User: How does this minibinder sit on its target, ATP synthase subunit delta from Planctomycetota?

Target, possibly one domain of the protein: MAQDLEARDARFAAEFAGDVTVEKIAAVYTEAFLNAAEKTGQVEELVAELRAVEEEVLKPFPRFAELLGSAIINHEEKLGILNRVFEARVSPLVMNFLRVLNRRDRLDILGPIVRAVQEEWDRRRGLVHLKVITATPLEKDLKERLEGQLRELVGGVPVVQWQVDPGVIGGIVVQVGDKILDASVETQLRKIRQQIIDRSAHEIQSRRDRFCDPAGD

Starting binder: SKERKELKAIIKKMYLVRRAGGNVLDKMEKKGFDNPEAQKRFDELNKEWKELYKKYRKVKKLV

Co-folded model of the target and the binder:
Amino acid sequence: MAQDLEARDARFAAEFAGDVTVEKIAAVYTEAFLNAAEKTGQVEELVAELRAVEEEVLKPFPRFAELLGSAIINHEEKLGILNRVFEARVSPLVMNFLRVLNRRDRLDILGPIVRAVQEEWDRRRGLVHLKVITATPLEKDLKERLEGQLRELVGGVPVVQWQVDPGVIGGIVVQVGDKILDASVETQLRKIRQQIIDRSAHEIQSRRDRFCDPAGD
Amino acid sequence: SKERKELKAIIKKMYLVRRAGGNVLDKMEKKGFDNPEAQKRFDELNKEWKELYKKYRKVKKLV
């Protein structure tokens, strides 16, 4: 008992001191999961299984999720629960991953870990989720040109969510998840923004010219 | 010392809370994880553990 409590105390103290965040911990387990999954050649299926644990069990049953993260339930008891609930529903790699998280007292952050795995797998597949907010709807050819430039900029396959918000200052905002873009990315975004501004100005001017040319000269 | 005796008493209480947690788990598996009586007991034990852990950390610093 005393030695088990000292090990838990050291881990809790490090977490309370702010030296290690949930994000940093989740990144470690994400790398471990994906590296193991890549060796099987079935990464997509295994990530989908892990996501299903979150979406089909933890989210619908928050009391169960709370129990898995609780310090009052010991490792052997939690292992029994994991086996009874998940062993027949997930492949051995995912089941073993859950067992590792149990052994490390990380089941309390299983949700964040699952989300981090999905995000990192998207990144490794070259999918870059972008939200592009423009002041006006963009023409199809401009959207295609912008997507081509974003592809070169991010070095992957952009998955773009288009939104229109007339309140956007500068005519366009491009978001890449929650992350701050580096200086080279920001420079390319400035060029793209200018292209959109120039197109909007040209369209307005073109309409005015049609209305203001009544003589047909 | 006084602090060492207090620490040992806290650890013993923490052990007993974990044993009671195992009993609540057994009840939840038989009657359902959302059983109100089992859930109430689970919440009580988590509360007690949180208080014991605070005391443990405070006293451990003095030892």

Model: Two binder helices cover a hydrophobic patch around target Leu67, Ile72 and Ile73, using Leu25, Phe42, Leu45 and Trp49. Binder Glu29 and Asp43 form salt bridges with target Arg84 and Arg63, respectively, while binder Arg18 hydrogen-bonds to the backbone of target Ala71. All structures and effects on binding here are computed, not measured.

User: What does p.Phe33Trp do in the binder's loop?

Model: It is predicted to stabilize the complex and enters the working design. The larger ring keeps the contact with target Leu67 and also reaches Phe64, probably burying more hydrophobic surface. Elsewhere, binder Arg18 gains a salt bridge to target Asp4.

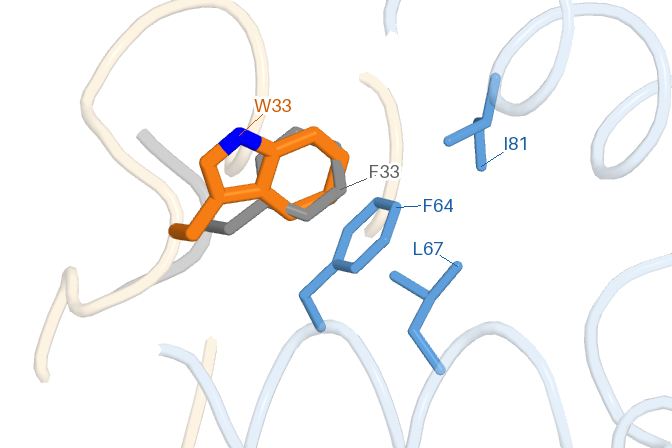
The p.Phe33Trp site, with the old side chain gray, the new one orange, and target Phe64, Leu67 and Ile81 blue. Here and below, any dashes link polar atoms that lie close in one sampled model; only those that persist from model to model count as bonds in the text.

User: And p.Leu25Ser + p.Glu29Ala, in the first helix?

Model: This is expected to be a much weaker binder. Leucine rested against target Leu67, Ile73, Glu77 and Ile81, a surface serine only grazes, and alanine cannot form the salt bridge to target Arg84. Either loss could be responsible.

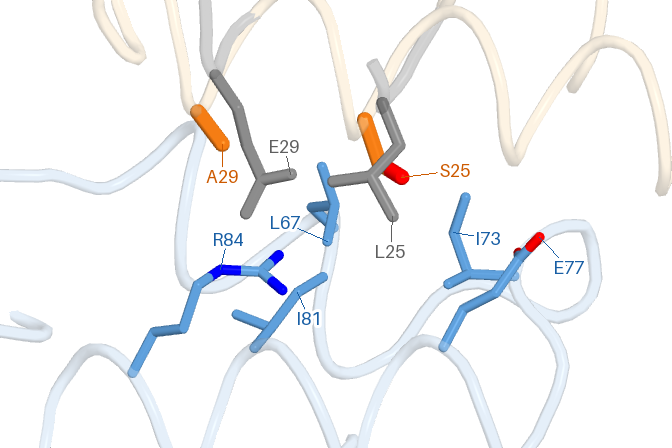
Mutations p.Leu25Ser + p.Glu29Ala beside target Leu67, Ile73, Ile81 and Arg84.

User: What about p.Leu25Ile + p.Asp43Glu?

Model: The pair is predicted to destabilize the complex severely. Although both mutations are conservative, the binder can no longer be placed reliably, so contacts cannot explain the result.

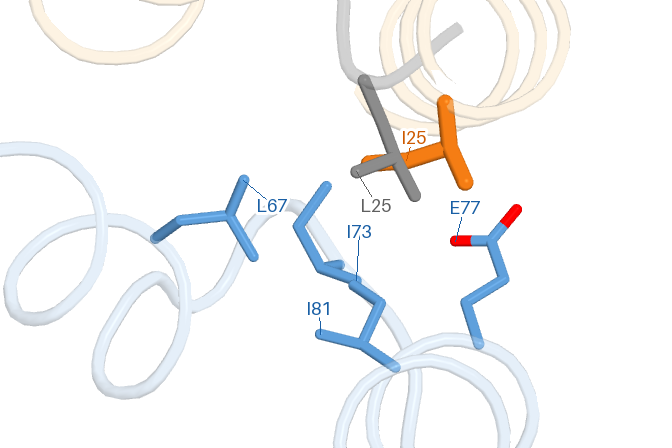
The p.Leu25Ile site with target Leu67, Ile73, Glu77 and Ile81.

User: How does p.Glu29Tyr fare?

Model: A much weaker binder is expected. Tyrosine lies against target Ile81 and Arg84, but that packing apparently cannot replace glutamate's charge pairing with the arginine.

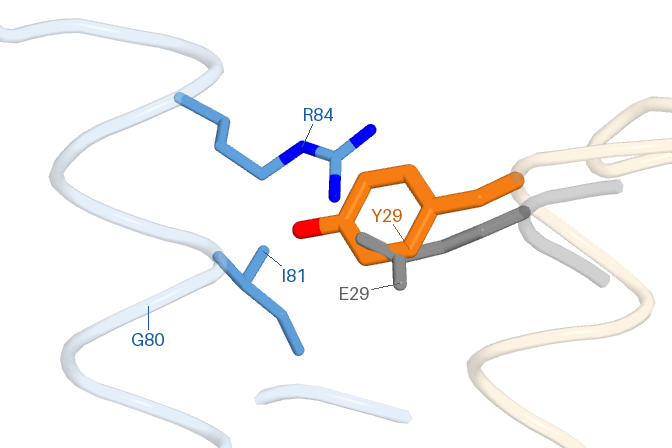
Mutation p.Glu29Tyr near target Gly80, Ile81 and Arg84.

User: And p.Gln39Asn, in the second helix?

Model: This is expected to be a stronger binder and becomes the working design. The shorter amide still touches target Arg63, though without glutamine's hydrogen bond in this model. Binder Glu29 also takes over from Leu25 against target Ile81. These shifts do not clearly explain the gain.

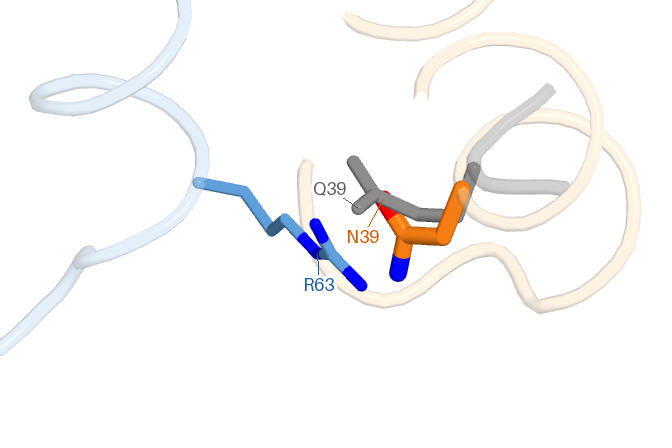
The p.Gln39Asn site beside target Arg63.

User: What happens with p.Glu29Asp?

Model: It is predicted to destabilize the complex greatly. Aspartate keeps the salt bridge to target Arg84 but loses contact with Ile81, suggesting that glutamate's length matters along with its charge.

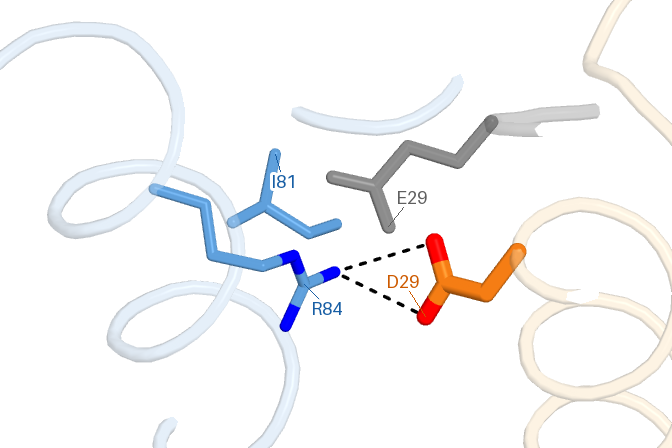
Mutation p.Glu29Asp with target Ile81 and Arg84.

User: And p.Asp43Gln?

Model: Predicted binding is essentially unchanged, so binder Asp43 stays. Glutamine gives up the salt bridge to target Arg63 but replaces a like-charge encounter with target Glu66 with a hydrogen bond. The effects may cancel.

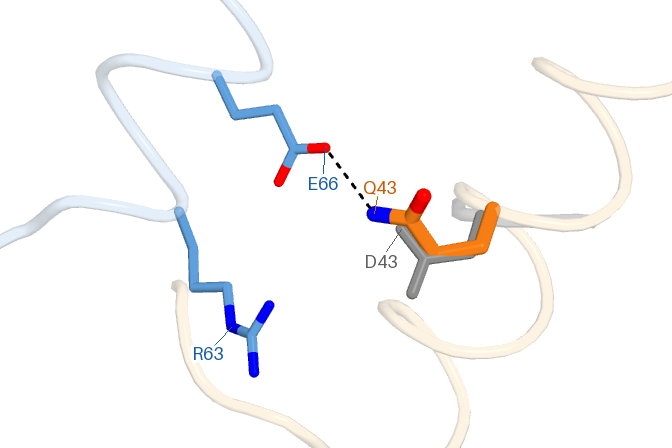
The p.Asp43Gln site with target Arg63 and Glu66.

User: What does p.Met28Phe + p.Tyr53Phe do?

Model: This step is predicted to stabilize the complex, and both mutations are kept. In the first helix, methionine only brushed target Leu67, whereas phenylalanine presses against it and Arg63. In the second, tyrosine by now only grazed target Asp9, whereas phenylalanine meets target Arg8, Asp9 and Phe12. Fuller packing plausibly helps, but neither mutation can be credited alone.

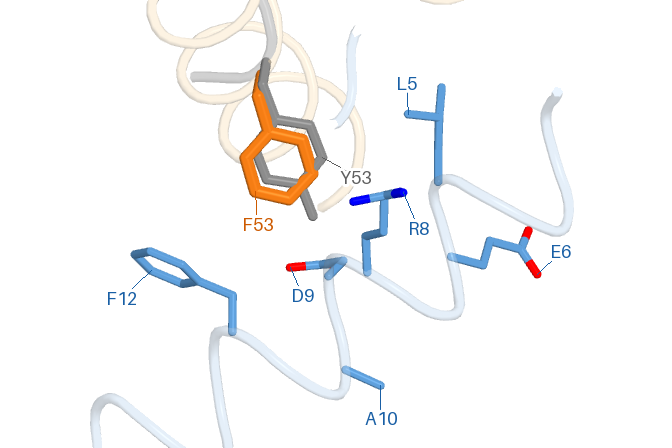
Mutation p.Tyr53Phe among target residues including Arg8, Asp9 and Phe12.

User: How about p.Asn46Met + p.Arg57Ser, both in the second helix?

Model: The result is expected to be a weaker binder. Methionine touches target Ser70 and Ile72 but lacks asparagine's hydrogen bond to Ser70. Serine loses arginine's salt bridge to target Asp9 and its contact with Phe12. The cost could come from either site.

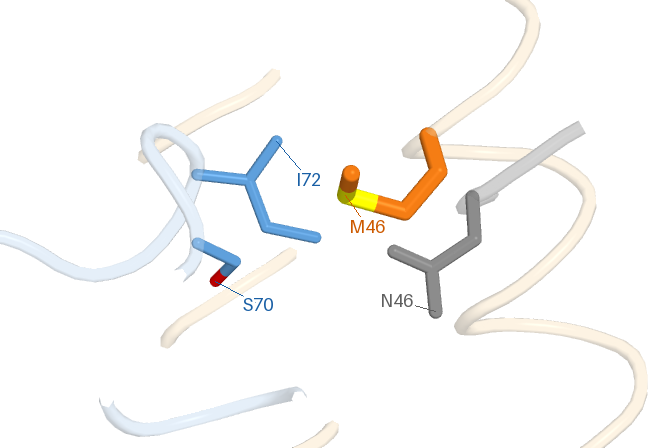
The p.Asn46Met site beside target Ser70 and Ile72.

User: And p.Leu25Phe + p.Phe42Gln?

Model: Together they are predicted to destabilize the complex. Binder Phe42 spanned target Arg63, Glu66, Leu67, Ser70 and Ile72, of which glutamine retains only Leu67. Binder Phe25 trades target Ile73 and Glu77 for Phe64 and Ile81. Losing the central ring is a plausible cause, though this step does not isolate it.

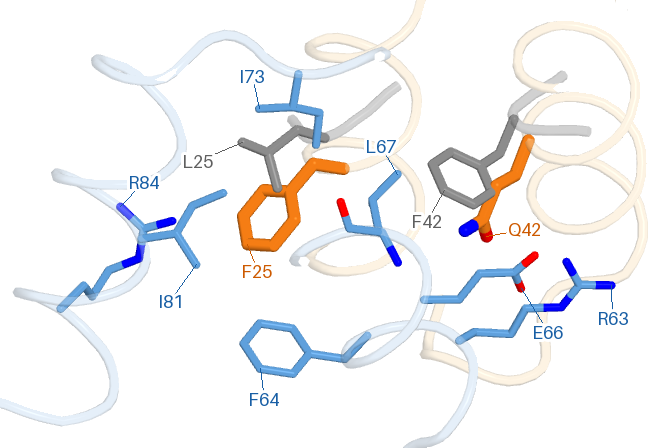
Mutations p.Leu25Phe + p.Phe42Gln with target Arg63, Phe64, Glu66, Leu67, Ile73 and Ile81.

User: What about p.Asn39Tyr?

Model: This variant is expected to be a far weaker binder. In the working design, asparagine now hydrogen-bonds to target Arg63. Tyrosine lies against that residue and makes a backbone hydrogen bond with it, but binder Phe28 loses its contact there. The bulky ring may disturb neighboring packing.

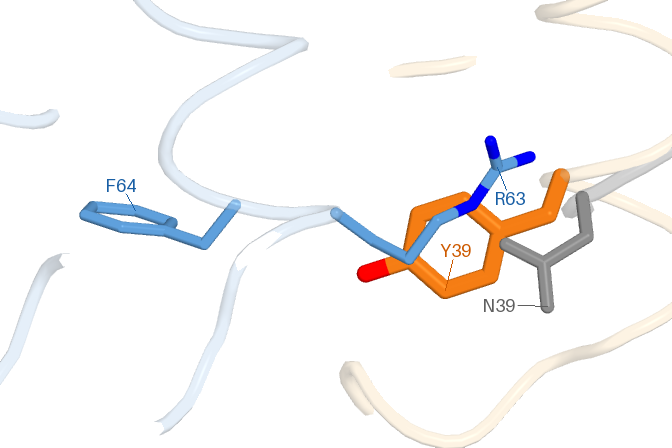
The p.Asn39Tyr site near target Arg63 and Phe64.

User: And p.Arg18Ala + p.Leu25Phe?

Model: They are predicted to destabilize the complex severely. No dependable bound arrangement emerges. Alanine cannot reproduce arginine's links to target Asp4 and Ala71, but its effect cannot be separated from that of the larger residue at binder position 25.

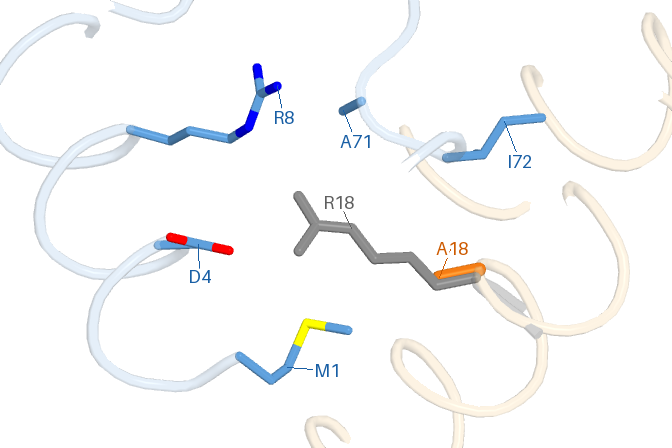
Mutation p.Arg18Ala with target Met1, Asp4, Arg8, Ala71 and Ile72.

User: What does p.Leu45Phe do in the second helix?

Model: It is expected to give a much weaker binder. Leucine sits against target Ile72, which phenylalanine hardly reaches despite its size, and first-helix contacts with target Met1 and Leu5 are lost. The flat ring may fit poorly and shift the binder.

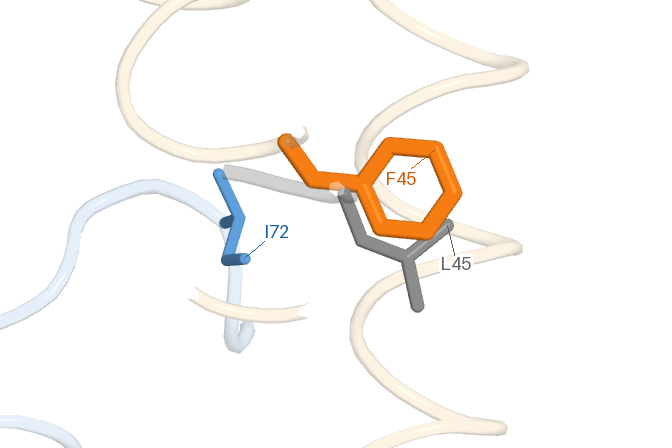
The p.Leu45Phe site beside target Ile72.

User: And p.Asn46Gln?

Model: The complex is predicted to be about as stable, so binder Asn46 remains. Glutamine keeps the hydrogen bond to target Ser70 and adds one to Glu66, perhaps offsetting its lost packing against target Ile72.

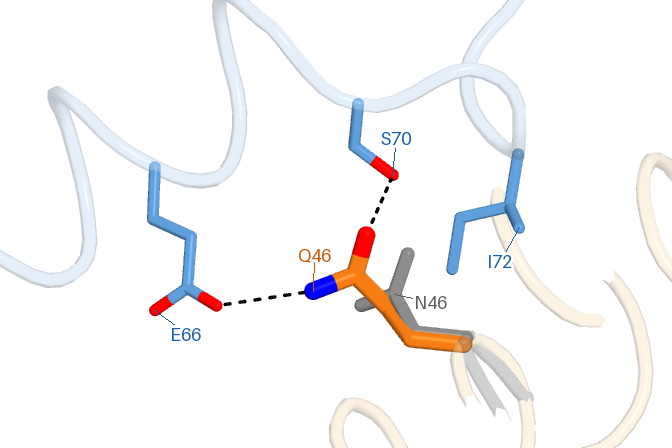
Mutation p.Asn46Gln with target Glu66, Ser70 and Ile72.

User: How does p.Arg18Tyr fare?

Model: It is predicted to destabilize the complex greatly. Tyrosine still touches target Met1 and Ile72 but loses the salt bridge to target Asp4 and the hydrogen bond to the Ala71 backbone. Those links seem to outweigh arginine's unfavorable closeness to target Arg8.

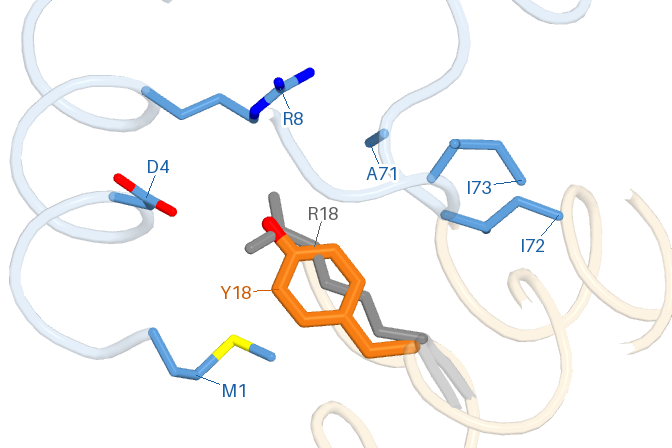
The p.Arg18Tyr site among target Met1, Asp4, Arg8, Ala71 and Ile72.

User: What about p.Glu29Arg?

Model: A far weaker binder is expected. The salt bridge to target Arg84 gives way to two nearby positive charges, which probably repel, and this position's contact with target Ile81 disappears.

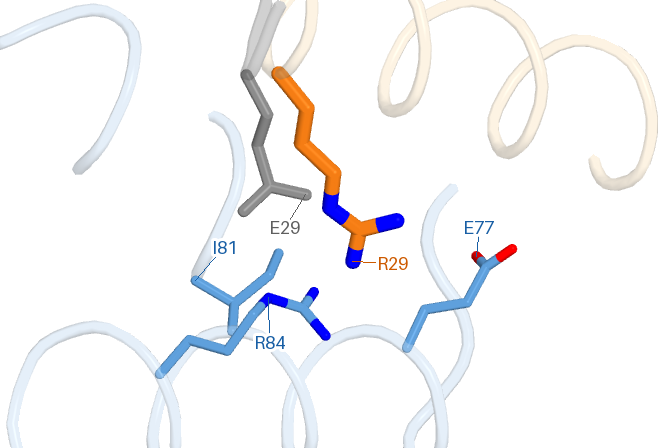
Mutation p.Glu29Arg near target Glu77, Ile81 and Arg84.

User: And p.Glu29Asp on the current working design?

Model: It is again predicted to destabilize the complex, though less sharply than before. The shorter acid still pairs with target Arg84 and misses Ile81, supporting the idea that reach matters.

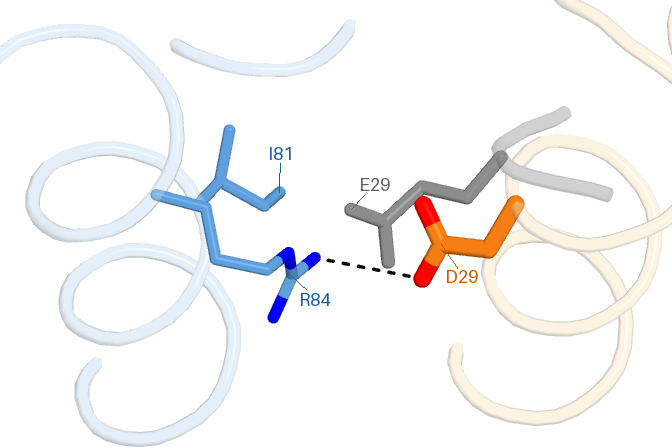
The p.Glu29Asp site beside target Ile81 and Arg84.

User: What happens with p.Phe42Asp?

Model: This is expected to be a much weaker binder. Its placement is too uncertain to show new contacts. Presumably a small acid is ill suited to the space the ring filled, beside the target's hydrophobic Leu67 and Ile72 and acidic Glu66.

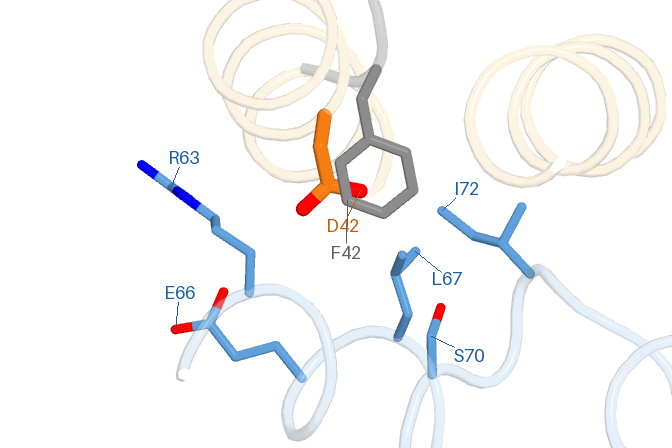
Mutation p.Phe42Asp with target Arg63, Glu66, Leu67, Ser70 and Ile72.

User: Which design comes out best overall?

Model: The one carrying p.Met28Phe + p.Phe33Trp + p.Gln39Asn + p.Tyr53Phe. It is expected to be a much stronger binder than the starting design, and its interface is modelled with confidence.

Final binder: SKERKELKAIIKKMYLVRRAGGNVLDKFEKKGWDNPEANKRFDELNKEWKELFKKYRKVKKLV

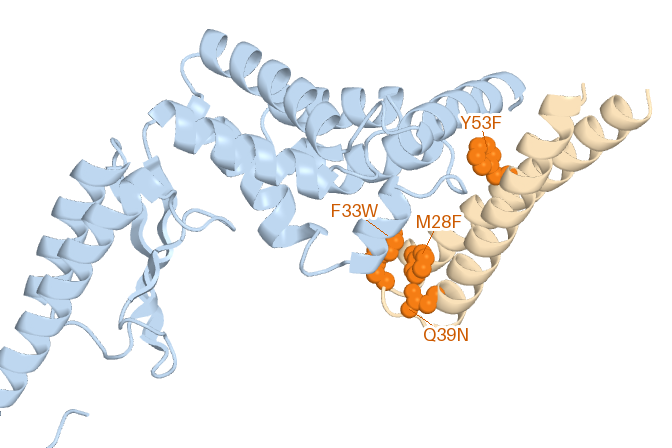
The final complex, with the target pale blue, the binder pale orange and the mutated side chains as orange spheres.

User: So what does this target want from a binder?

Model: The predictions favor hydrophobic cover for target Leu67, Ile72 and their neighbors: aromatic rings at binder positions 33 and 42, and leucines at 25 and 45, although position 25 changes only in paired steps. Phenylalanines at binder positions 28 and 53 are favored as a pair.

Around that core, they favor binder Arg18 for target Asp4 and Ala71, binder Glu29 for target Arg84 and Ile81, and a compact asparagine at binder position 39 beside target Arg63. Binder positions 43 and 46 tolerate glutamine, which still hydrogen-bonds there.

The predictions argue against shortening, neutralizing or reversing the acid at binder position 29, putting a polar residue at 42, or adding aromatic bulk at 18, 39 or 45.